Changing a nanobody against a PemK/MazF family toxin

The starting design is a 121-residue nanobody set against a type II toxin-antitoxin system PemK/MazF family toxin from an unclassified Methanohalophilus.

Target sequence: MRRDVILCQITSRKPADNCAVYVSDSDLSEGSLRQGSWVRVNKIFTMESSNVLKIIGNVHLYKQKEIQNKLLKLFL

Starting design: QVQLVESGGGSVQAGGSLRLSCAASGVEGAIIFMGWFRQAPGKQREFVAAISVSFGTTYYADSVKGRFTITRDNAKNTMYLQMDSLKPEDTAVYYCNALIALRGRGLEHYWGQGTQVTVSS

Numbering runs sequentially along each chain, without an antibody scheme. The nanobody surrounds F75 on a target helix with F33, F37, A50, N97, L99 and H109, while its CDR2 meets Q68 and L72 of that helix. Its CDR1 and CDR3 also reach the target's strand residues I6 and I44. All structures and effects described here come from computer predictions, and none is measured. Each mutant is built from, and compared with, the best design so far.

The binder's I31 and G35 in CDR1 graze target I6 and F75 respectively, and F55 in CDR2 rests on Q68. Does I31K/G35I/F55Y give the target a stronger partner? No, a weaker one is predicted, and the mutant has no reliable pose. A new charge or added bulk could be responsible, but the three changes cannot be separated.

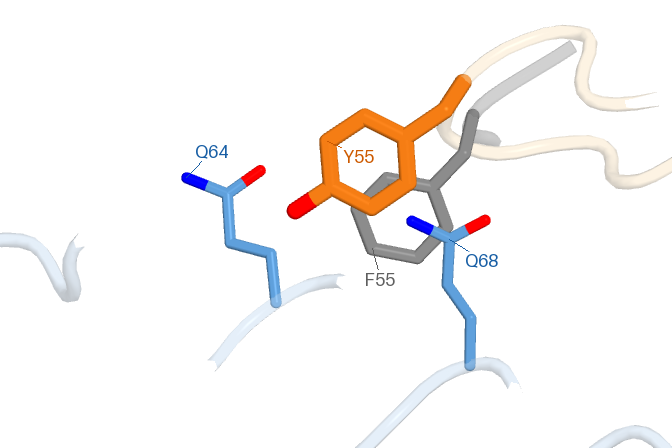
F55Y laid onto the earlier design's pose near target Q64 and Q68, with the old side chain gray, the new one orange and target residues blue. Throughout, dashed lines are the polar contacts of just the one model drawn; a bond that most other predictions lack is treated as absent in the text.

What is the verdict on G35W alone, replacing the binder glycine that skims target F75: a help, a hindrance or neither? A hindrance to predicted binding, with no convincing placement on the target. Glycine has no side chain, so it may leave room that F75 needs and tryptophan would fill.

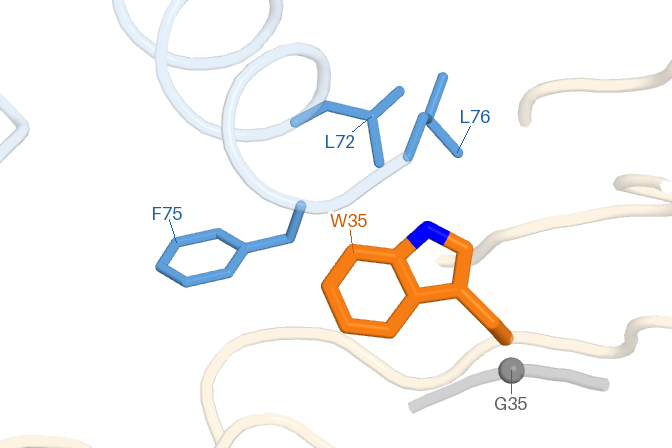
G35W beside target L72, F75 and L76.

The binder's L99 in CDR3 lies against target L74 and F75. What is L99Y likely to do to binding? Likely nothing, so the change is not kept. Tyrosine touches the same pair, suggesting that a ring fits here, although binder I32 loses its contact with I44 and H109 its hydrogen bond to the L74 backbone.

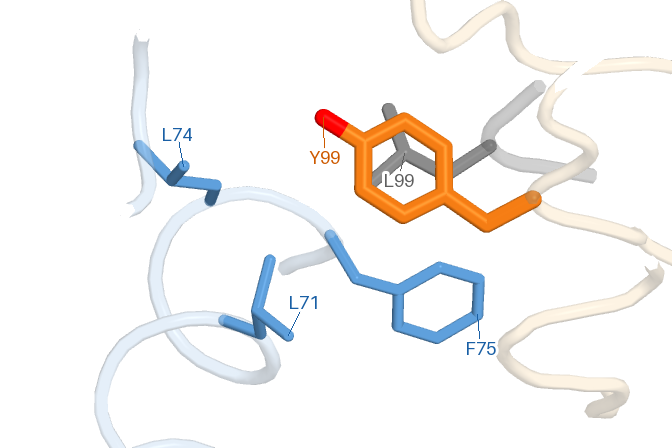
L99Y with target L71, L74 and F75.

What does G35Y/F55S do to affinity, given that binder G35 only brushes target F75 and F55 leans on Q68? It lowers predicted affinity sharply, leaving no dependable pose. Crowding at 35 would agree with the tryptophan result, though removing the ring at 55 may also cost something.

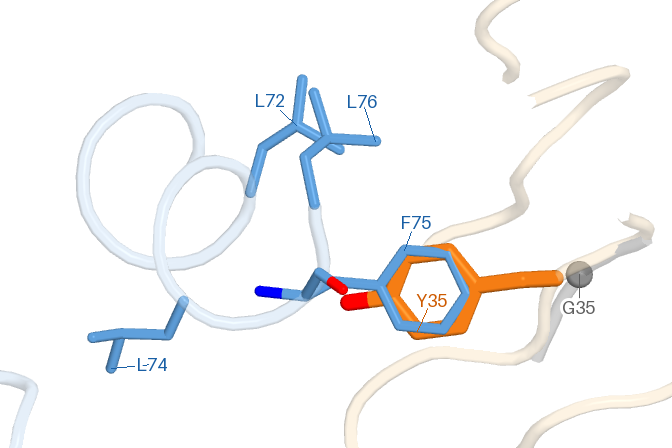
G35Y laid onto the earlier design's pose near target L72, L74, F75 and L76.

In CDR1, binder F33 covers target L71, L72 and F75, while L99 meets L74 and F75. Does F33I/L99F help or hurt? It helps predicted binding, and this mutant becomes the best design so far. I33 keeps L71 and F75, and F99 adds L71 to its contacts, while H109 loses its bond to the L74 backbone. Shifting the ring from one loop to the other may fit this greasy helix face better, but neither change can take the credit alone.

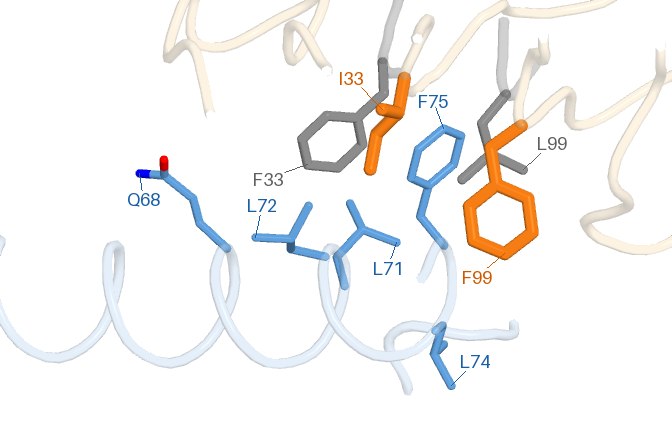
F33I/L99F against target Q68, L71, L72, L74 and F75.

Binder A30 in CDR1 sits on target I6, which S54 in CDR2 hardly reaches. Does A30I/S54Y compromise recognition of the target? Yes, predicted recognition suffers. I30 spreads over D4, V5 and I6, while Y54 finds no lasting contact. Binder I33 gains L72 and S52 hydrogen-bonds to Q68, but I32 leaves I44. These mixed shifts do not clearly explain the decline.

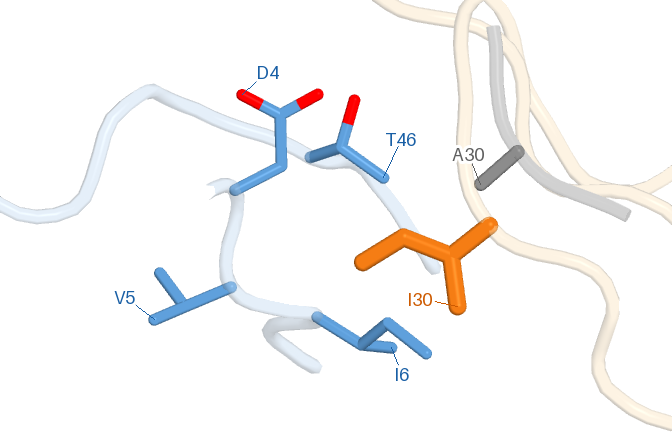
A30I near target D4, V5, I6 and T46.

The binder's T57 in CDR2 hydrogen-bonds to target Q68. Does T57K make a stronger partner? No, an equivalent one is predicted, and threonine stays. Lysine only skims Q68 and binder I32 loses contact with L71, so the hydrogen bond appears dispensable.

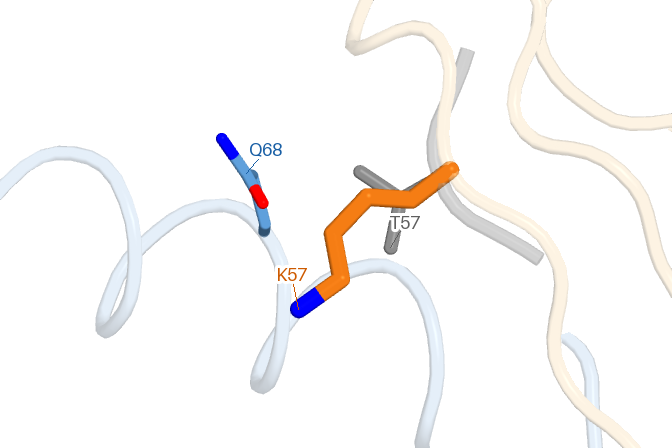
T57K beside target Q68.

Binder A50 in CDR2 and H109 in CDR3 both touch target F75, and H109 also hydrogen-bonds to its backbone. Is A50I/H109F a help, a hindrance or neither? A major hindrance in the prediction, with no trustworthy pose. Isoleucine may crowd F75, and phenylalanine cannot make histidine's side-chain hydrogen bond. Either or both could matter.

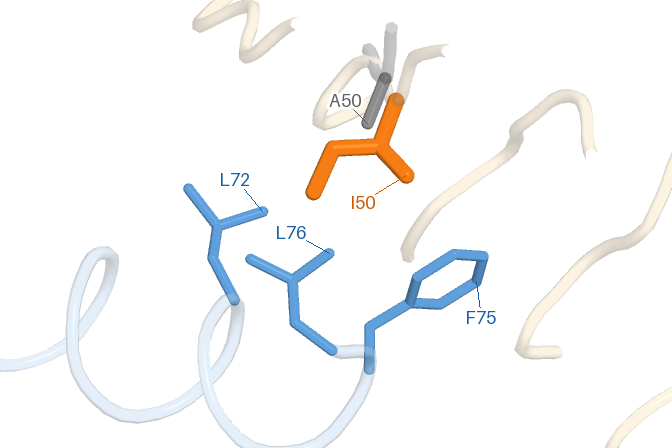
A50I near target L72, F75 and L76.

Binder I33 now meets target L71 and F75, and Y59 in CDR2 rests on L72. What is I33F/Y59L likely to do to binding? Likely diminish it, and the mutant's placement is uncertain. The restored F33 might compete for space with F99, or leucine might cover L72 less well than tyrosine.

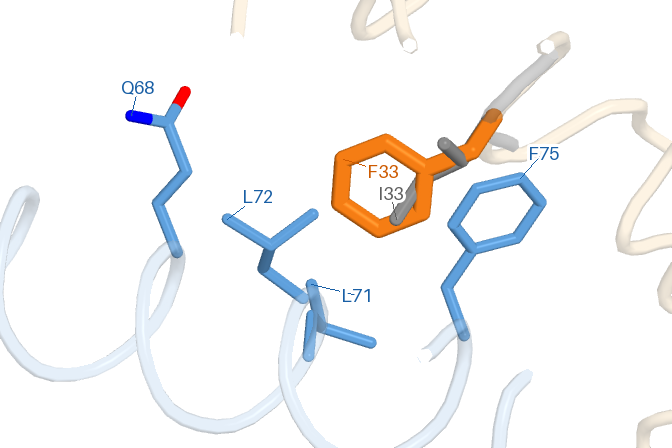
I33F with target Q68, L71, L72 and F75.

What does F55Y/L107I do to affinity, where binder F55 touches target Q68 and L107 in CDR3 touches I44? It lowers modelled affinity. Both contacts survive and Y55 adds a hydrogen bond to Q64, but binder I32 loses I44 and T57 loses its bond to Q68. The new bond, probably competing with water, may be too little to offset altered packing.

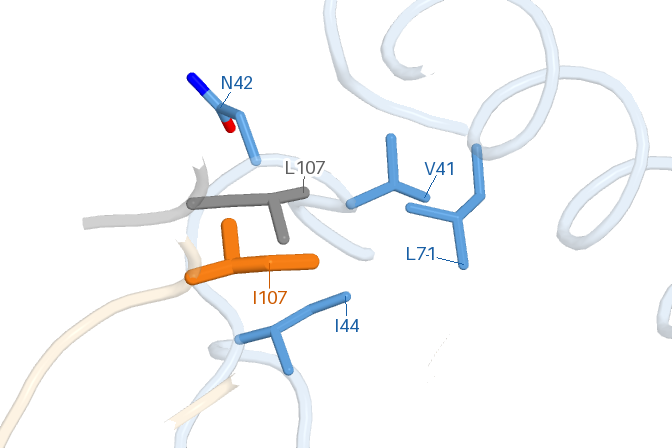
L107I near target V41, N42, I44 and L71.

The binder's N97 in CDR3 lies against target F75. Does N97W help or hurt? It hurts predicted binding badly, and no credible pose emerges. As at 35, a bulky ring probably takes space that the target's own ring needs.

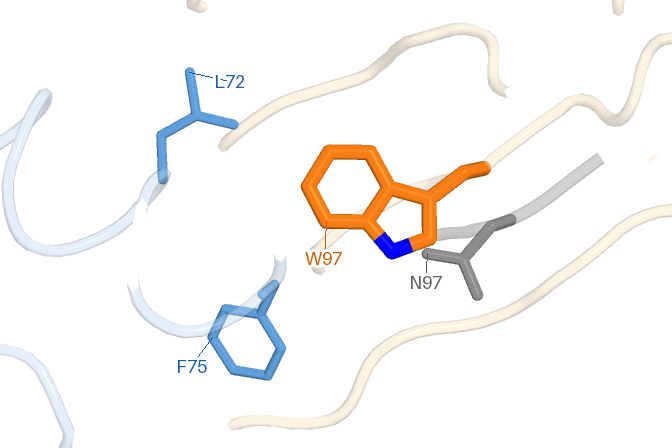
N97W beside target L72 and F75.

Binder A30 rests on target I6, while in CDR3 A101 grazes I44 and R103 forms a salt bridge with D4. Does A30I/A101S/R103G compromise recognition? No, predicted recognition improves, and all three changes are carried forward. I30 now lies across I44, F45 and T46, S101 touches I44 and hydrogen-bonds to its backbone, and G103 skims N42 to I44. The binder's G104 backbone also bonds to K43, and L107 gains N42.

The salt bridge goes, along with the contacts of binder I32 with I6, T57 with Q68 and N97 with F75. A closer fit along the target strand plausibly outweighs those losses. A30I also appears in an earlier, weaker mutant, so its value may depend on the changes around it.

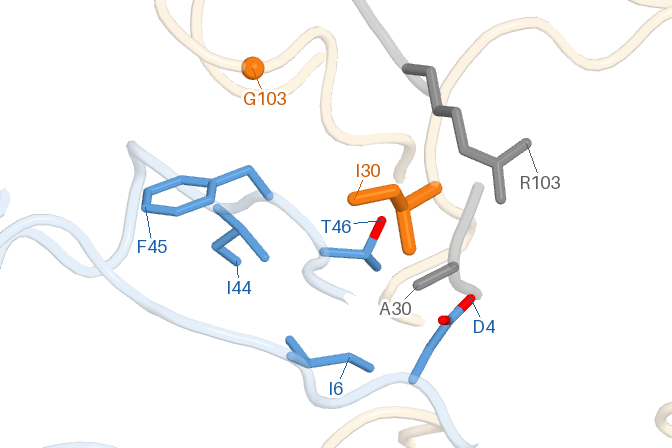
A30I/R103G near target D4, I6, I44, F45 and T46.

With binder I30 spanning target I44, F45 and T46, does I30M offer a stronger partner? No, a weaker one is expected. Methionine keeps T46 and reaches I6 but gives up I44 and F45, although binder N97 regains F75. The compact, branched isoleucine seems to suit this strand better.

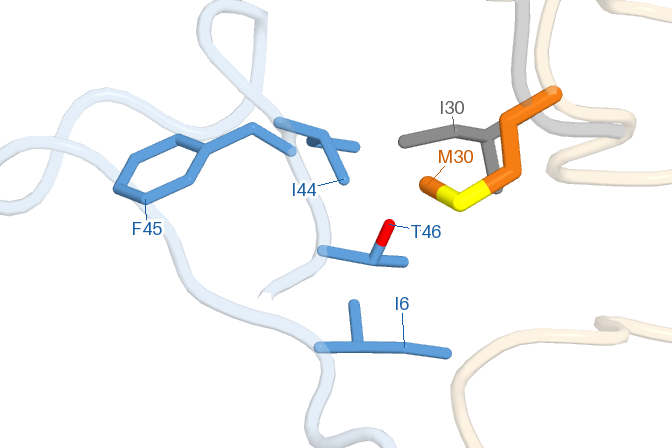
I30M with target I6, I44, F45 and T46.

Binder G104 in CDR3 hydrogen-bonds through its backbone to target K43. What is the verdict on G104W? A help to predicted binding, making this the best design so far. Tryptophan preserves the bond and settles against Q9 and F45, probably burying surface that glycine leaves open.

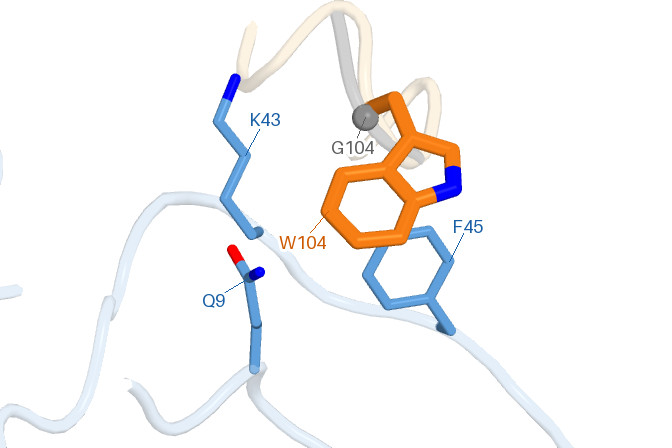
G104W against target Q9, K43 and F45.

In CDR1, binder I32 bridges target I44 and L71. What is I32L likely to do to binding? Likely nothing, and isoleucine stays. Leucine holds both contacts and binder F99 picks up L71, so either hydrophobic shape seems adequate.

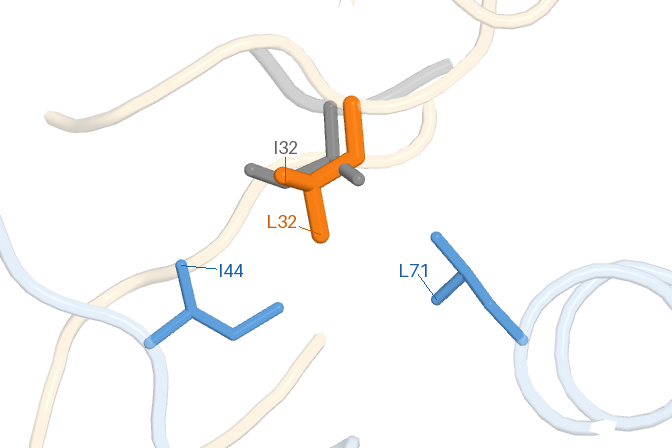
I32L with target I44 and L71.

Binder S54 lightly brushes target I6 and L71, while E108 in CDR3 has no persistent contact. What does S54Y/E108Y do to affinity? It raises predicted affinity, and both changes are kept. Y54 rests on I6, whereas Y108 still has no stable partner. The new hydrophobic contact is a plausible cause, and one that Y54 lacks in the earlier A30I/S54Y mutant, but an indirect effect from 108 cannot be excluded.

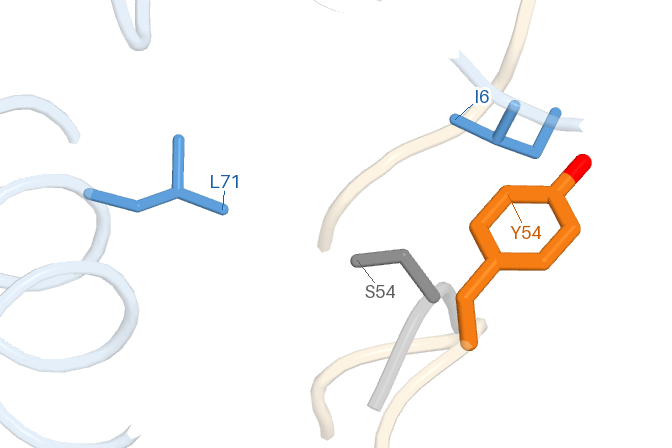
S54Y near target I6 and L71.

Binder G103 skims target N42 through F45, and H109 touches F75 and bonds to its backbone. Does G103W/H109W help or hurt? It hurts greatly in the prediction, which yields no reliable pose. Tryptophan may be too large at either site. Both mutants that replace H109 fare badly, though each carries another change.

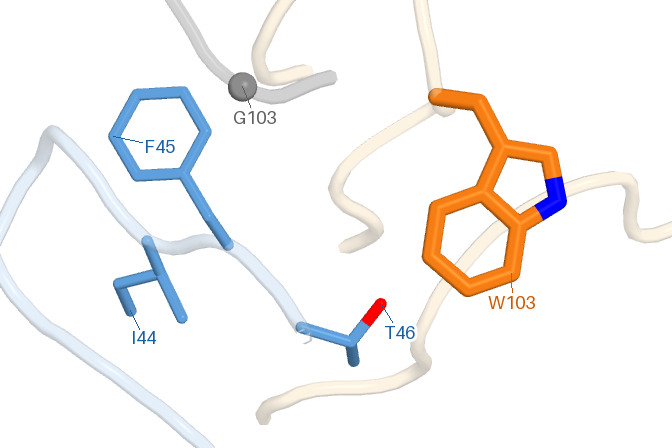
G103W laid onto the earlier design's pose near target I44, F45 and T46.

Binder W104 lies on target Q9 and F45, with a backbone bond to K43. Does W104M compromise recognition? No, predicted recognition is essentially unaffected, and tryptophan stays. Methionine keeps Q9 and the bond while trading F45 for packing on K43, suggesting that a sizeable hydrophobic side chain suffices without a ring.

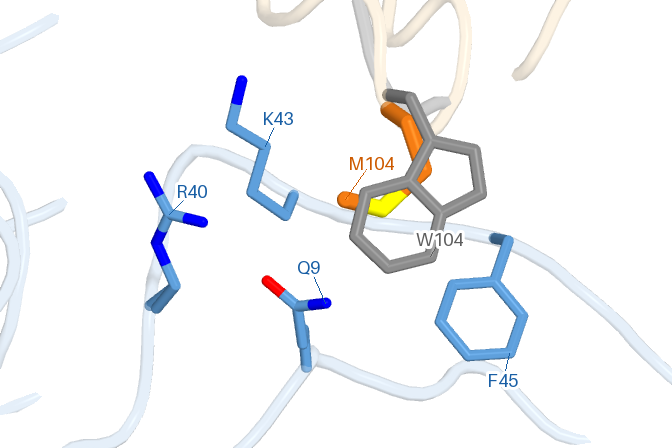
W104M with target Q9, R40, K43 and F45.

The best design overall carries A30I/F33I/S54Y/L99F/A101S/R103G/G104W/E108Y. It has a confidently modelled interface and is predicted to bind far better than the starting design.

Final design: QVQLVESGGGSVQAGGSLRLSCAASGVEGIIIIMGWFRQAPGKQREFVAAISVYFGTTYYADSVKGRFTITRDNAKNTMYLQMDSLKPEDTAVYYCNAFISLGWRGLYHYWGQGTQVTVSS

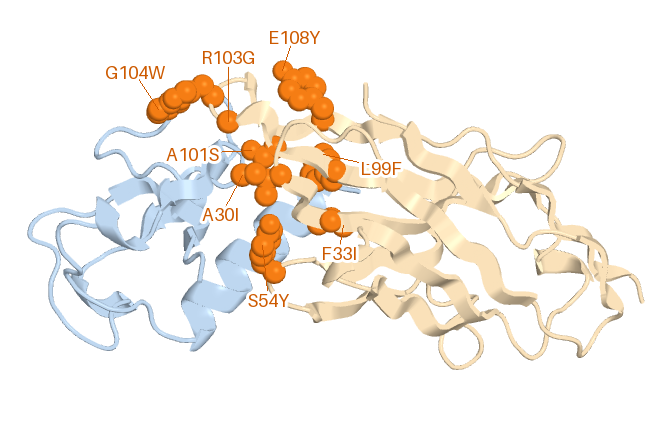
The whole final complex, with the target pale blue, the binder pale orange and side chains that differ from the start as orange spheres.

What, then, does this target want from a binder? The predictions favor a hydrophobic cradle for its F75 and the neighboring leucines, supplied by binder I33, F99, Y59 and the framework's F37 and F47, with H109 bonding to the F75 backbone. Along the target's K43 to T46 strand, they favor isoleucine at binder position 30, isoleucine or leucine at 32, and tryptophan or methionine at 104. Binder S101, G103 and Y54 accompany gains, though none is tested alone. At target Q68, binder F55 provides packing, while the hydrogen bond from T57 seems optional.

The predictions argue most clearly against bulk at binder positions 35 and 97, beside target F75, and against methionine at 30. Enlarging A50 or G103, or replacing F55, Y59 or H109, also looks risky, although that evidence comes only from combined changes.